Side-chain swaps in an antibody against a CENP-V/GFA domain protein

The target is a CENP-V/GFA domain-containing protein from Gammaproteobacteria, possibly just one domain of it. The site spans several strands and neighboring loops, and the binder is an antibody Fv with a heavy chain (HC) and a light chain (LC). All complexes here are modeled, and every binding outcome is a prediction drawn from them rather than a measurement.

Target sequence: MIKGRCECKRVQYRIDGDIRDFSHCHCSQCRRLHGAAFASFAGVRRADFSYDSGESDLKCYASSPTHGRVFCGHCGSNILVELQAEPDELYLAMGTIEGDPALPEGYHIFVDSKAPWHSINDSLFQYPAEPDED

Starting antibody: VH: QVQLVQSGAEVKKPGASVKVSCKASGYTLTDDLINWMRQAPGQGLEWMGWIEAEYRSIKYADKFQGRVTFTLDTSISTAYMELSRLRSDDTAVYYCARDYIEGDIWKSYWGQGTLVTVSS VL: DVVMTQSPLSLPVTLGQPASISCRSSQSSPLLSGPYRFHWYLQKPGQSPQLLIYKVSDRASGVPDRFSGSGSGTDFTLKISRVEAEDVGVYYCMQAYQIPYTFGQGTKLEIK

Backbone model:
Amino acid sequence: MIKGRCECKRVQYRIDGDIRDFSHCHCSQCRRLHGAAFASFAGVRRADFSYDSGESDLKCYASSPTHGRVFCGHCGSNILVELQAEPDELYLAMGTIEGDPALPEGYHIFVDSKAPWHSINDSLFQYPAEPDED
Amino acid sequence: QVQLVQSGAEVKKPGASVKVSCKASGYTLTDDLINWMRQAPGQGLEWMGWIEAEYRSIKYADKFQGRVTFTLDTSISTAYMELSRLRSDDTAVYYCARDYIEGDIWKSYWGQGTLVTVSS
Amino acid sequence: DVVMTQSPLSLPVTLGQPASISCRSSQSSPLLSGPYRFHWYLQKPGQSPQLLIYKVSDRASGVPDRFSGSGSGTDFTLKISRVEAEDVGVYYCMQAYQIPYTFGQGTKLEIK
Repeated sequence: MIKGRCECKRVQYRIDGDIRDFSHCHCSQCRRLHGAAFASFAGVRRADFSYDSGESDLKCYASSPTHGRVFCGHCGSNILVELQAEPDELYLAMGTIEGDPALPEGYHIFVDSKAPWHSINDSLFQYPAEPDED
Repeated sequence: QVQLVQSGAEVKKPGASVKVSCKASGYTLTDDLINWMRQAPGQGLEWMGWIEAEYRSIKYADKFQGRVTFTLDTSISTAYMELSRLRSDDTAVYYCARDYIEGDIWKSYWGQGTLVTVSS
Repeated sequence: DVVMTQSPLSLPVTLGQPASISCRSSQSSPLLSGPYRFHWYLQKPGQSPQLLIYKVSDRASGVPDRFSGSGSGTDFTLKISRVEAEDVGVYYCMQAYQIPYTFGQGTKLEIK
């Protein structure tokens, strides 16, 4: 069981299941919304996710017609991203996850939009945009 | 301010294909969602799918999977919808719509529609 | 797929009187952002559809304040406080919280 929270501790959540995906998104929207060189996400099944507290403190920003971004309305911590194309999946902001959970091998997406002042120094696979499908 | 101009009406025989164009005027298609809908005569609206430039995402409604293709030519600000293996029940007005959010305001601008008639 | 069911399908209204259109979705949104992504469109005679209400209750640019939207869960309502001649057309609800996006059947508003 994996737990996470916002900075102010009002929003707390749990994952009763595995982290199925681990990615670093370099798209410009993620860089602006997280105030960072990239945003790291843990993909989980919606069915495995639940709030332990603070659901009433959440706010959602529709960053595009296809993406919803959920954050703590009190402290501003980014919690998760919801995608209309993937209604059964949630993408959790890795920085809000507590401890050292088991992760699949990570990868970078939207590297064509990487911040020019940042260098990727790991050996993880890099996609120019979204991962290709087989 | 933003205009979406679609190609003209088409008459096709069953089994043929049609390609409808949707050109943005006064705006460059770089980070928008283009939805495609159709409306059979006297009927309601049906979503066919989207093409989204920023995330390089294309989604088709299952009903059209395998028969429809969306493409985007950003150099001329034009989106395309191609529907193959046409049937008489594909007779409809086909719409493109640019959907985007500016600040907190949702905007949805539709082209004028393209009548596609499929008859023997 | 989410089925959107509108009621009534035909709505004759006397000028100056209120009108109300209901829309029910076959399931509530699975998304936290789901209530946002419910919209109303108006297709006036001979025209393309135009966005009327977005995010359940927010009026699109240029839409008069006699139009209001409300609802939650699976039940949504569009109200017109005083119908004017320019309000004639077909009203569609739409869910956009998951693909495929789906529309209601349409409600044809006419002046008696």

Numbering runs sequentially along each chain, not by an antibody scheme. Binder residues carry HC or LC, and all others belong to the target. At the start, the HC loops lie mainly around Pro65 and Thr66, while the LC loops reach Cys60, Glu82 and Gln84.

Q: The first mutant changes HC isoleucine 101 to leucine and LC leucine 31 to phenylalanine. The isoleucine, in CDR-H3, rests against Ala62, Ser64 and Pro65, and the CDR-L1 leucine touches Glu82. How does the pair fare?

A: Predicted binding is essentially unchanged, so the start remains the best design so far. HC Leu101 keeps only Ser64, while LC Phe31 reaches Arg46, Glu82, Gln84 and Pro87. The ring's wider coverage may offset the packing lost in CDR-H3.

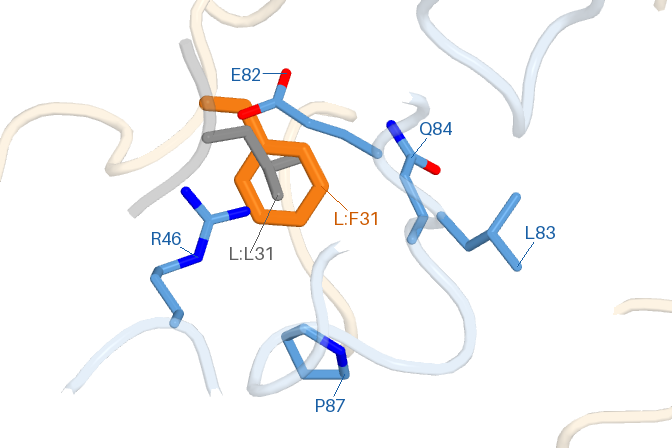
LC leucine 31 to phenylalanine, with the old side chain gray, the new one orange, and target residues including Arg46, Glu82, Gln84 and Pro87 blue. In every panel, a dashed line is a polar contact in that particular model; the text follows the consensus of the predictions, so the two can differ.

Q: LC Arg37 in CDR-L1 hydrogen-bonds to the backbone of Ser64, Pro65 and His67 and touches Gln84. LC Ile99 in CDR-L3 contacts Ala85 and shares a backbone hydrogen bond with Gln84. What follows from changing LC arginine 37 to glutamine and LC isoleucine 99 to histidine?

A: A large predicted loss follows, and neither swap is kept. The mutant cannot be placed reliably on the target, so there are no new contacts to read. Glutamine may fill the arginine's space poorly, or histidine may not suit the nonpolar contact with Ala85.

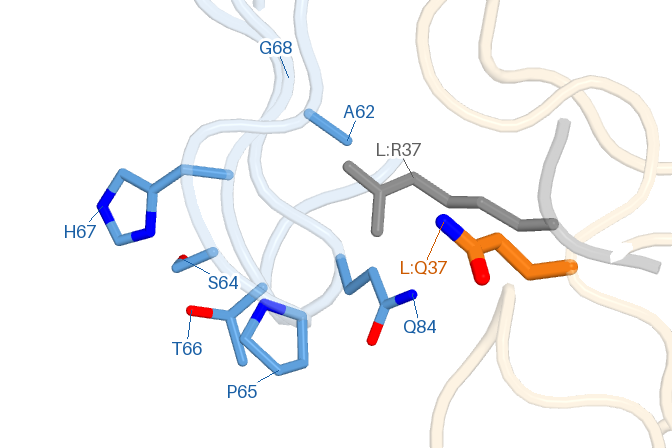
LC arginine 37 to glutamine, beside target Ser64, Pro65, His67 and Gln84.

Q: What if the only swap is LC arginine 37 to phenylalanine, replacing the same side chain that bonds to the backbone around Pro65 and touches Gln84?

A: This is expected to help, and the mutant becomes the best design so far. The ring lies against Ala62, Pro65, Gly68 and Gln84. Nearby, HC Asp99 gains contact with Pro65, LC Leu32 with Cys60, and LC Tyr36 with Ala62. Alanine, proline and glycine offer a largely nonpolar surface, and covering it with a ring is probably worth more than hydrogen bonds that require stripping water from a charge.

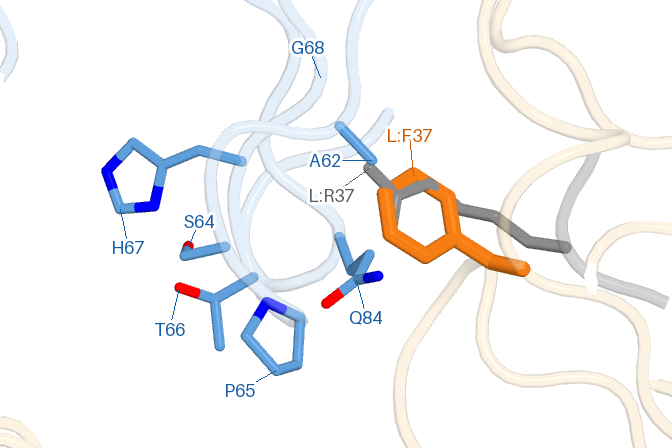
LC arginine 37 to phenylalanine, among target Ala62, Pro65, Gly68 and Gln84.

Q: Another mutant takes HC isoleucine 101 to tyrosine and LC glutamine 98 to leucine. The isoleucine meets Ala62, Ser64 and Pro65, and the glutamine, in CDR-L3, leans on Pro87. What is the effect?

A: Predicted binding is sharply reduced, and both swaps are dropped. No trustworthy arrangement of the complex emerges. Tyrosine could be too bulky beside the Pro65 loop, but its effect cannot be separated from that of LC Leu98.

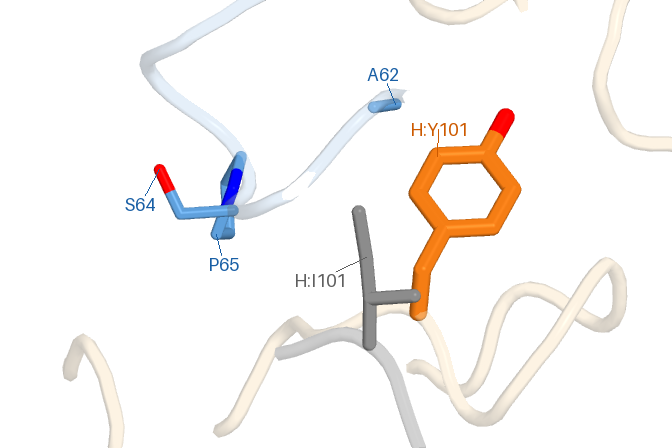
HC isoleucine 101 to tyrosine, next to target Ala62, Ser64 and Pro65.

Q: In CDR-L1, LC Ser33 touches Cys60 and hydrogen-bonds to Glu82 through both backbone and side chain, while LC Phe37 covers Ala62, Pro65, Gly68 and Gln84. What about LC serine 33 to alanine with LC phenylalanine 37 to leucine?

A: The pair is predicted to be very harmful and is not carried forward. The modeled complex is too uncertain to show contacts. Alanine lacks the hydroxyl that bonds to Glu82, and leucine lacks the ring's broad face, so either could contribute.

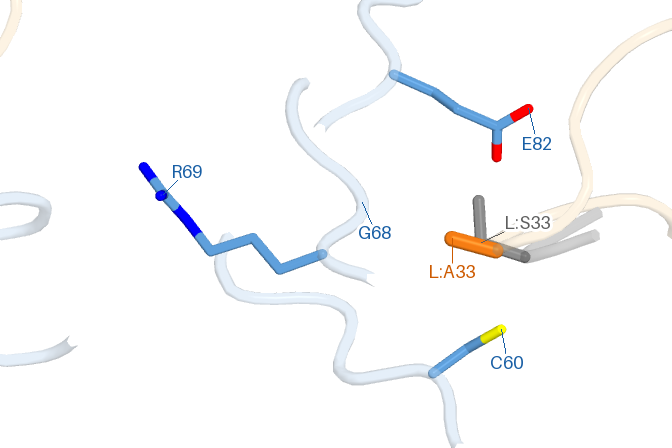
LC serine 33 to alanine, near target Cys60, Gly68 and Glu82.

Q: Consider HC tyrosine 55 to histidine with LC tyrosine 36 to leucine. The CDR-H2 tyrosine hydrogen-bonds to Gln29 and touches His67, Phe110 and Glu130. The CDR-L1 tyrosine contacts Cys60 and Ala62 and bonds to the Cys60 backbone. How do these smaller residues compare?

A: They bring a predicted gain, making this the best design so far. HC His55 retains only Phe110, while LC Leu36 lies along Cys60, Tyr61 and Ala62. Leucine may fit that strand better, though neither swap is tested alone. The tyrosines' hydrogen bonds appear dispensable.

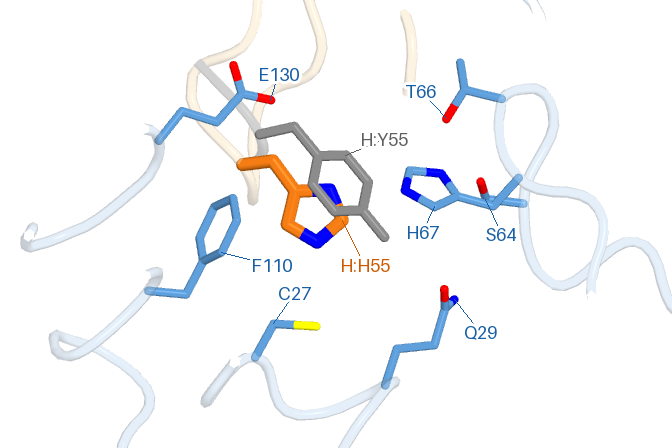
HC tyrosine 55 to histidine, with target Gln29, His67, Phe110 and Glu130.

Q: HC Leu33 in CDR-H1 sits against Pro65 and Thr66, and LC Leu31 now touches Glu82, Gln84 and Pro87. What comes of changing HC leucine 33 to asparagine and LC leucine 31 to phenylalanine?

A: The combination is expected to hurt badly and is set aside. HC Asn33 only grazes Thr66. LC Phe31 adds Arg46 and Leu83 to the leucine's contacts, but LC Ile99 loses its backbone bond to Gln84. Since the same phenylalanine appears in an earlier neutral pair, suspicion falls on putting polar asparagine beside Pro65, although the different backgrounds leave this unproven.

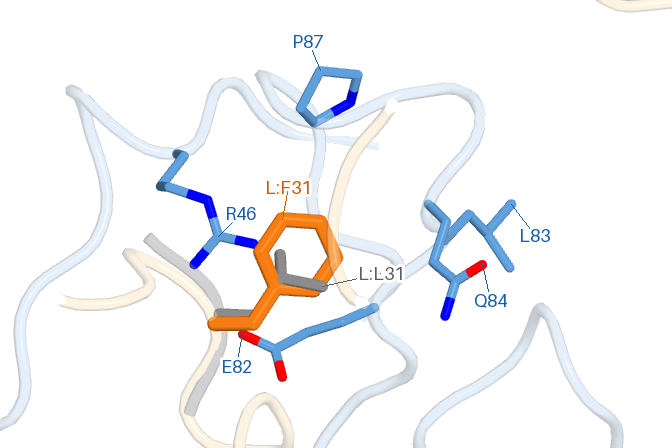
LC leucine 31 to phenylalanine, amid target Arg46, Glu82, Leu83, Gln84 and Pro87.

Q: HC Asp99 and HC Trp106, both in CDR-H3, touch Pro65. How does a mutant with HC aspartate 99 to tyrosine and HC tryptophan 106 to tyrosine do?

A: The predicted loss is large, so both original residues stay. HC Tyr99 still meets Pro65, but HC Tyr106 merely brushes Ala62. HC Ile101 also loses Pro65, and the backbone bond between LC Ile99 and Gln84 disappears. Together the swaps seem to disturb how CDR-H3 fits around the proline.

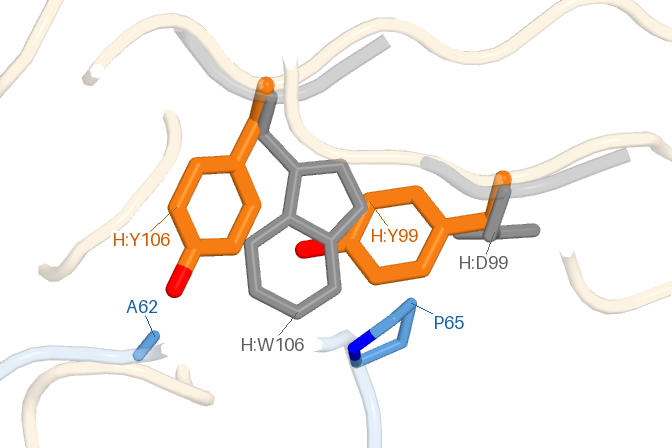
HC aspartate 99 to tyrosine and HC tryptophan 106 to tyrosine, by target Ala62 and Pro65.

Q: LC Leu32 in CDR-L1 nestles against Leu58, Cys60 and Val70, with its backbone bonded to Glu82. Does changing LC leucine 32 to isoleucine matter?

A: The swap is predicted to be harmless but offers no clear gain, so leucine stays. Isoleucine keeps the backbone bond and touches Val70, Leu80 and Glu82. It apparently trades one set of hydrophobic contacts for a comparable one.

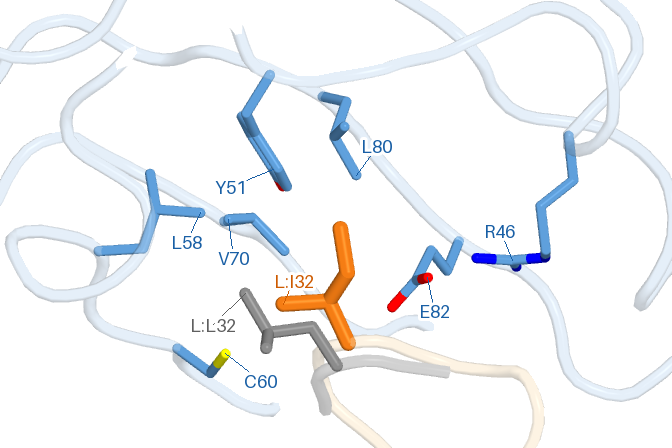
LC leucine 32 to isoleucine, among target Leu58, Cys60, Val70, Leu80 and Glu82.

Q: In the best design so far, HC Glu52 in CDR-H2 lies near the similarly charged Glu130, and LC Tyr101 in CDR-L3 touches Gln84. What happens with HC glutamate 52 to aspartate and LC tyrosine 101 to phenylalanine?

A: Predicted binding is improved, and both swaps join the best design so far. HC Asp52 hydrogen-bonds to Thr66, as the glutamate does in the starting complex, and LC Phe101 keeps the Gln84 contact. The shorter acid may ease repulsion from Glu130, while the ring seems not to need its hydroxyl. The credit belongs to the pair.

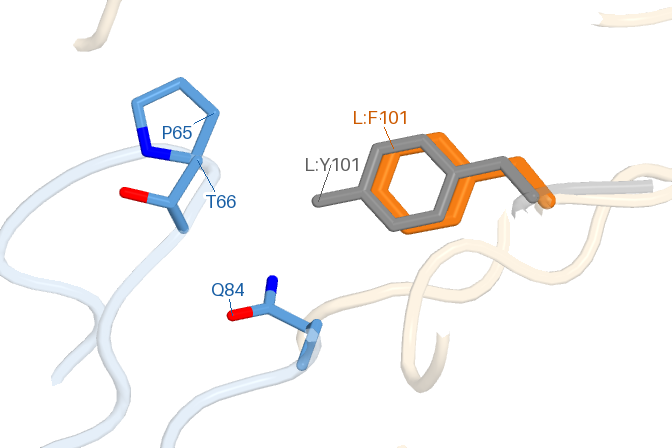
LC tyrosine 101 to phenylalanine, near target Pro65, Thr66 and Gln84.

Q: LC Ser33 now touches Cys60 and Gly68 and still hydrogen-bonds to the acidic Glu82. How does LC serine 33 to lysine fare?

A: It is expected to hurt greatly, and serine is retained. Lysine touches only Cys60, the bonds to Glu82 from this position vanish, and neighboring CDR-L1 residues lose contacts too. A small, well-placed hydroxyl probably suits this spot better than a long side chain, even one of complementary charge.

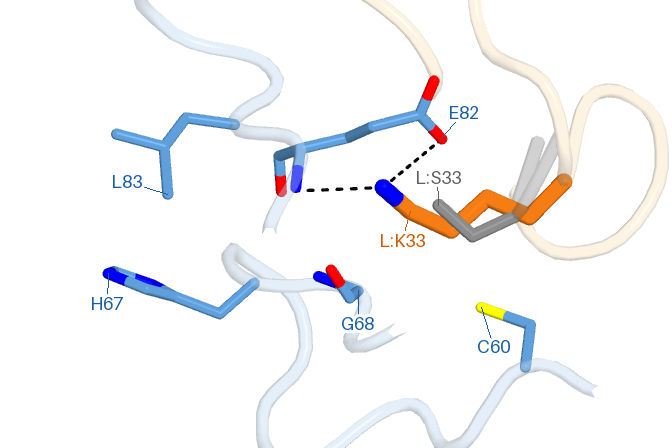
LC serine 33 to lysine, beside target Cys60, Gly68 and Glu82.

Q: What results from changing HC tryptophan 106 to glycine, where the CDR-H3 indole rests on Pro65?

A: Predicted binding is reduced, so tryptophan remains. Glycine makes no lasting contact with the target, HC Leu33 loses Pro65 and Thr66, and HC Ile101 loses Ala62. The large ring likely both covers the proline and supports the surrounding HC loops.

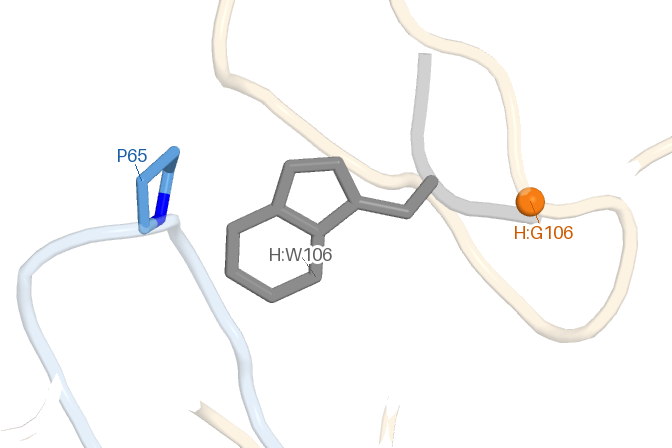
HC tryptophan 106 to glycine, with target Pro65.

Q: HC Asp99 contacts Pro65, while LC Tyr97 in CDR-L3 only skims Gln84. What about HC aspartate 99 to methionine with LC tyrosine 97 to methionine?

A: This mutant is predicted to be very harmful and is discarded. Each methionine makes much the same contact as the residue it replaces, so direct contacts do not explain the result. Shifts elsewhere, such as LC Leu32 leaving Leu58, may reflect altered loop shapes.

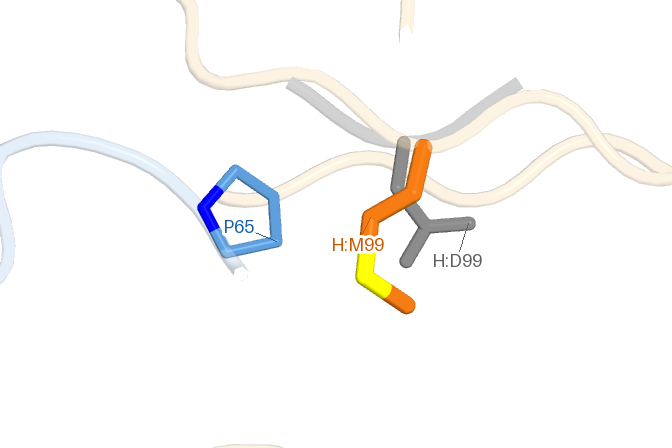
HC aspartate 99 to methionine, next to target Pro65.

Q: LC Pro30 in CDR-L1 touches Arg46 and hydrogen-bonds to it through the backbone. What does LC proline 30 to methionine do?

A: It leaves predicted binding about the same, and proline is kept. Methionine preserves the interactions with Arg46 and also reaches Pro87. A bond made by the backbone plausibly leaves some freedom in the side chain.

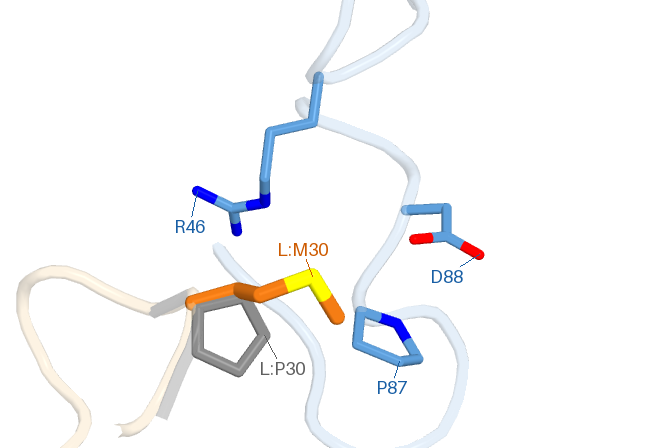
LC proline 30 to methionine, near target Arg46, Pro87 and Asp88.

The best design overall carries HC Asp52, HC His55, LC Leu36, LC Phe37 and LC Phe101. Its predicted binding is much improved over the start, with moderate confidence in the modeled interface.

Final antibody: VH: QVQLVQSGAEVKKPGASVKVSCKASGYTLTDDLINWMRQAPGQGLEWMGWIDAEHRSIKYADKFQGRVTFTLDTSISTAYMELSRLRSDDTAVYYCARDYIEGDIWKSYWGQGTLVTVSS VL: DVVMTQSPLSLPVTLGQPASISCRSSQSSPLLSGPLFFHWYLQKPGQSPQLLIYKVSDRASGVPDRFSGSGSGTDFTLKISRVEAEDVGVYYCMQAYQIPFTFGQGTKLEIK

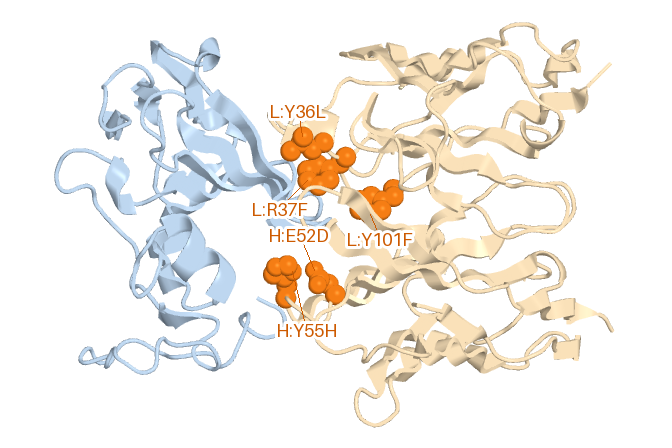
The whole final complex, with the target pale blue, the binder pale orange, and side chains that differ from the start as orange spheres.

The predictions favor a binder that covers the target's Cys60 to Gly68 stretch with well-fitted, mostly nonpolar side chains. Single swaps support aromatic rings at LC 37 and HC 106. Paired swaps, which are less conclusive, favor leucine at LC 36 and HC 33, isoleucine at HC 101 and retaining aspartate at HC 99. In CDR-H2, they favor a short acid at HC 52 facing Thr66 and histidine at HC 55 beside Phe110.

Around Glu82 and Gln84, the favored design keeps a small hydrogen-bonding serine at LC 33, backbone bonds from LC 32 and LC 99, and a ring at LC 101. There is some latitude at LC 30 and LC 32 for other hydrophobic residues. The predictions argue against lysine at LC 33 and glycine at HC 106 and, more tentatively, against a polar residue at HC 33 or bulkier ones at HC 99 and HC 101.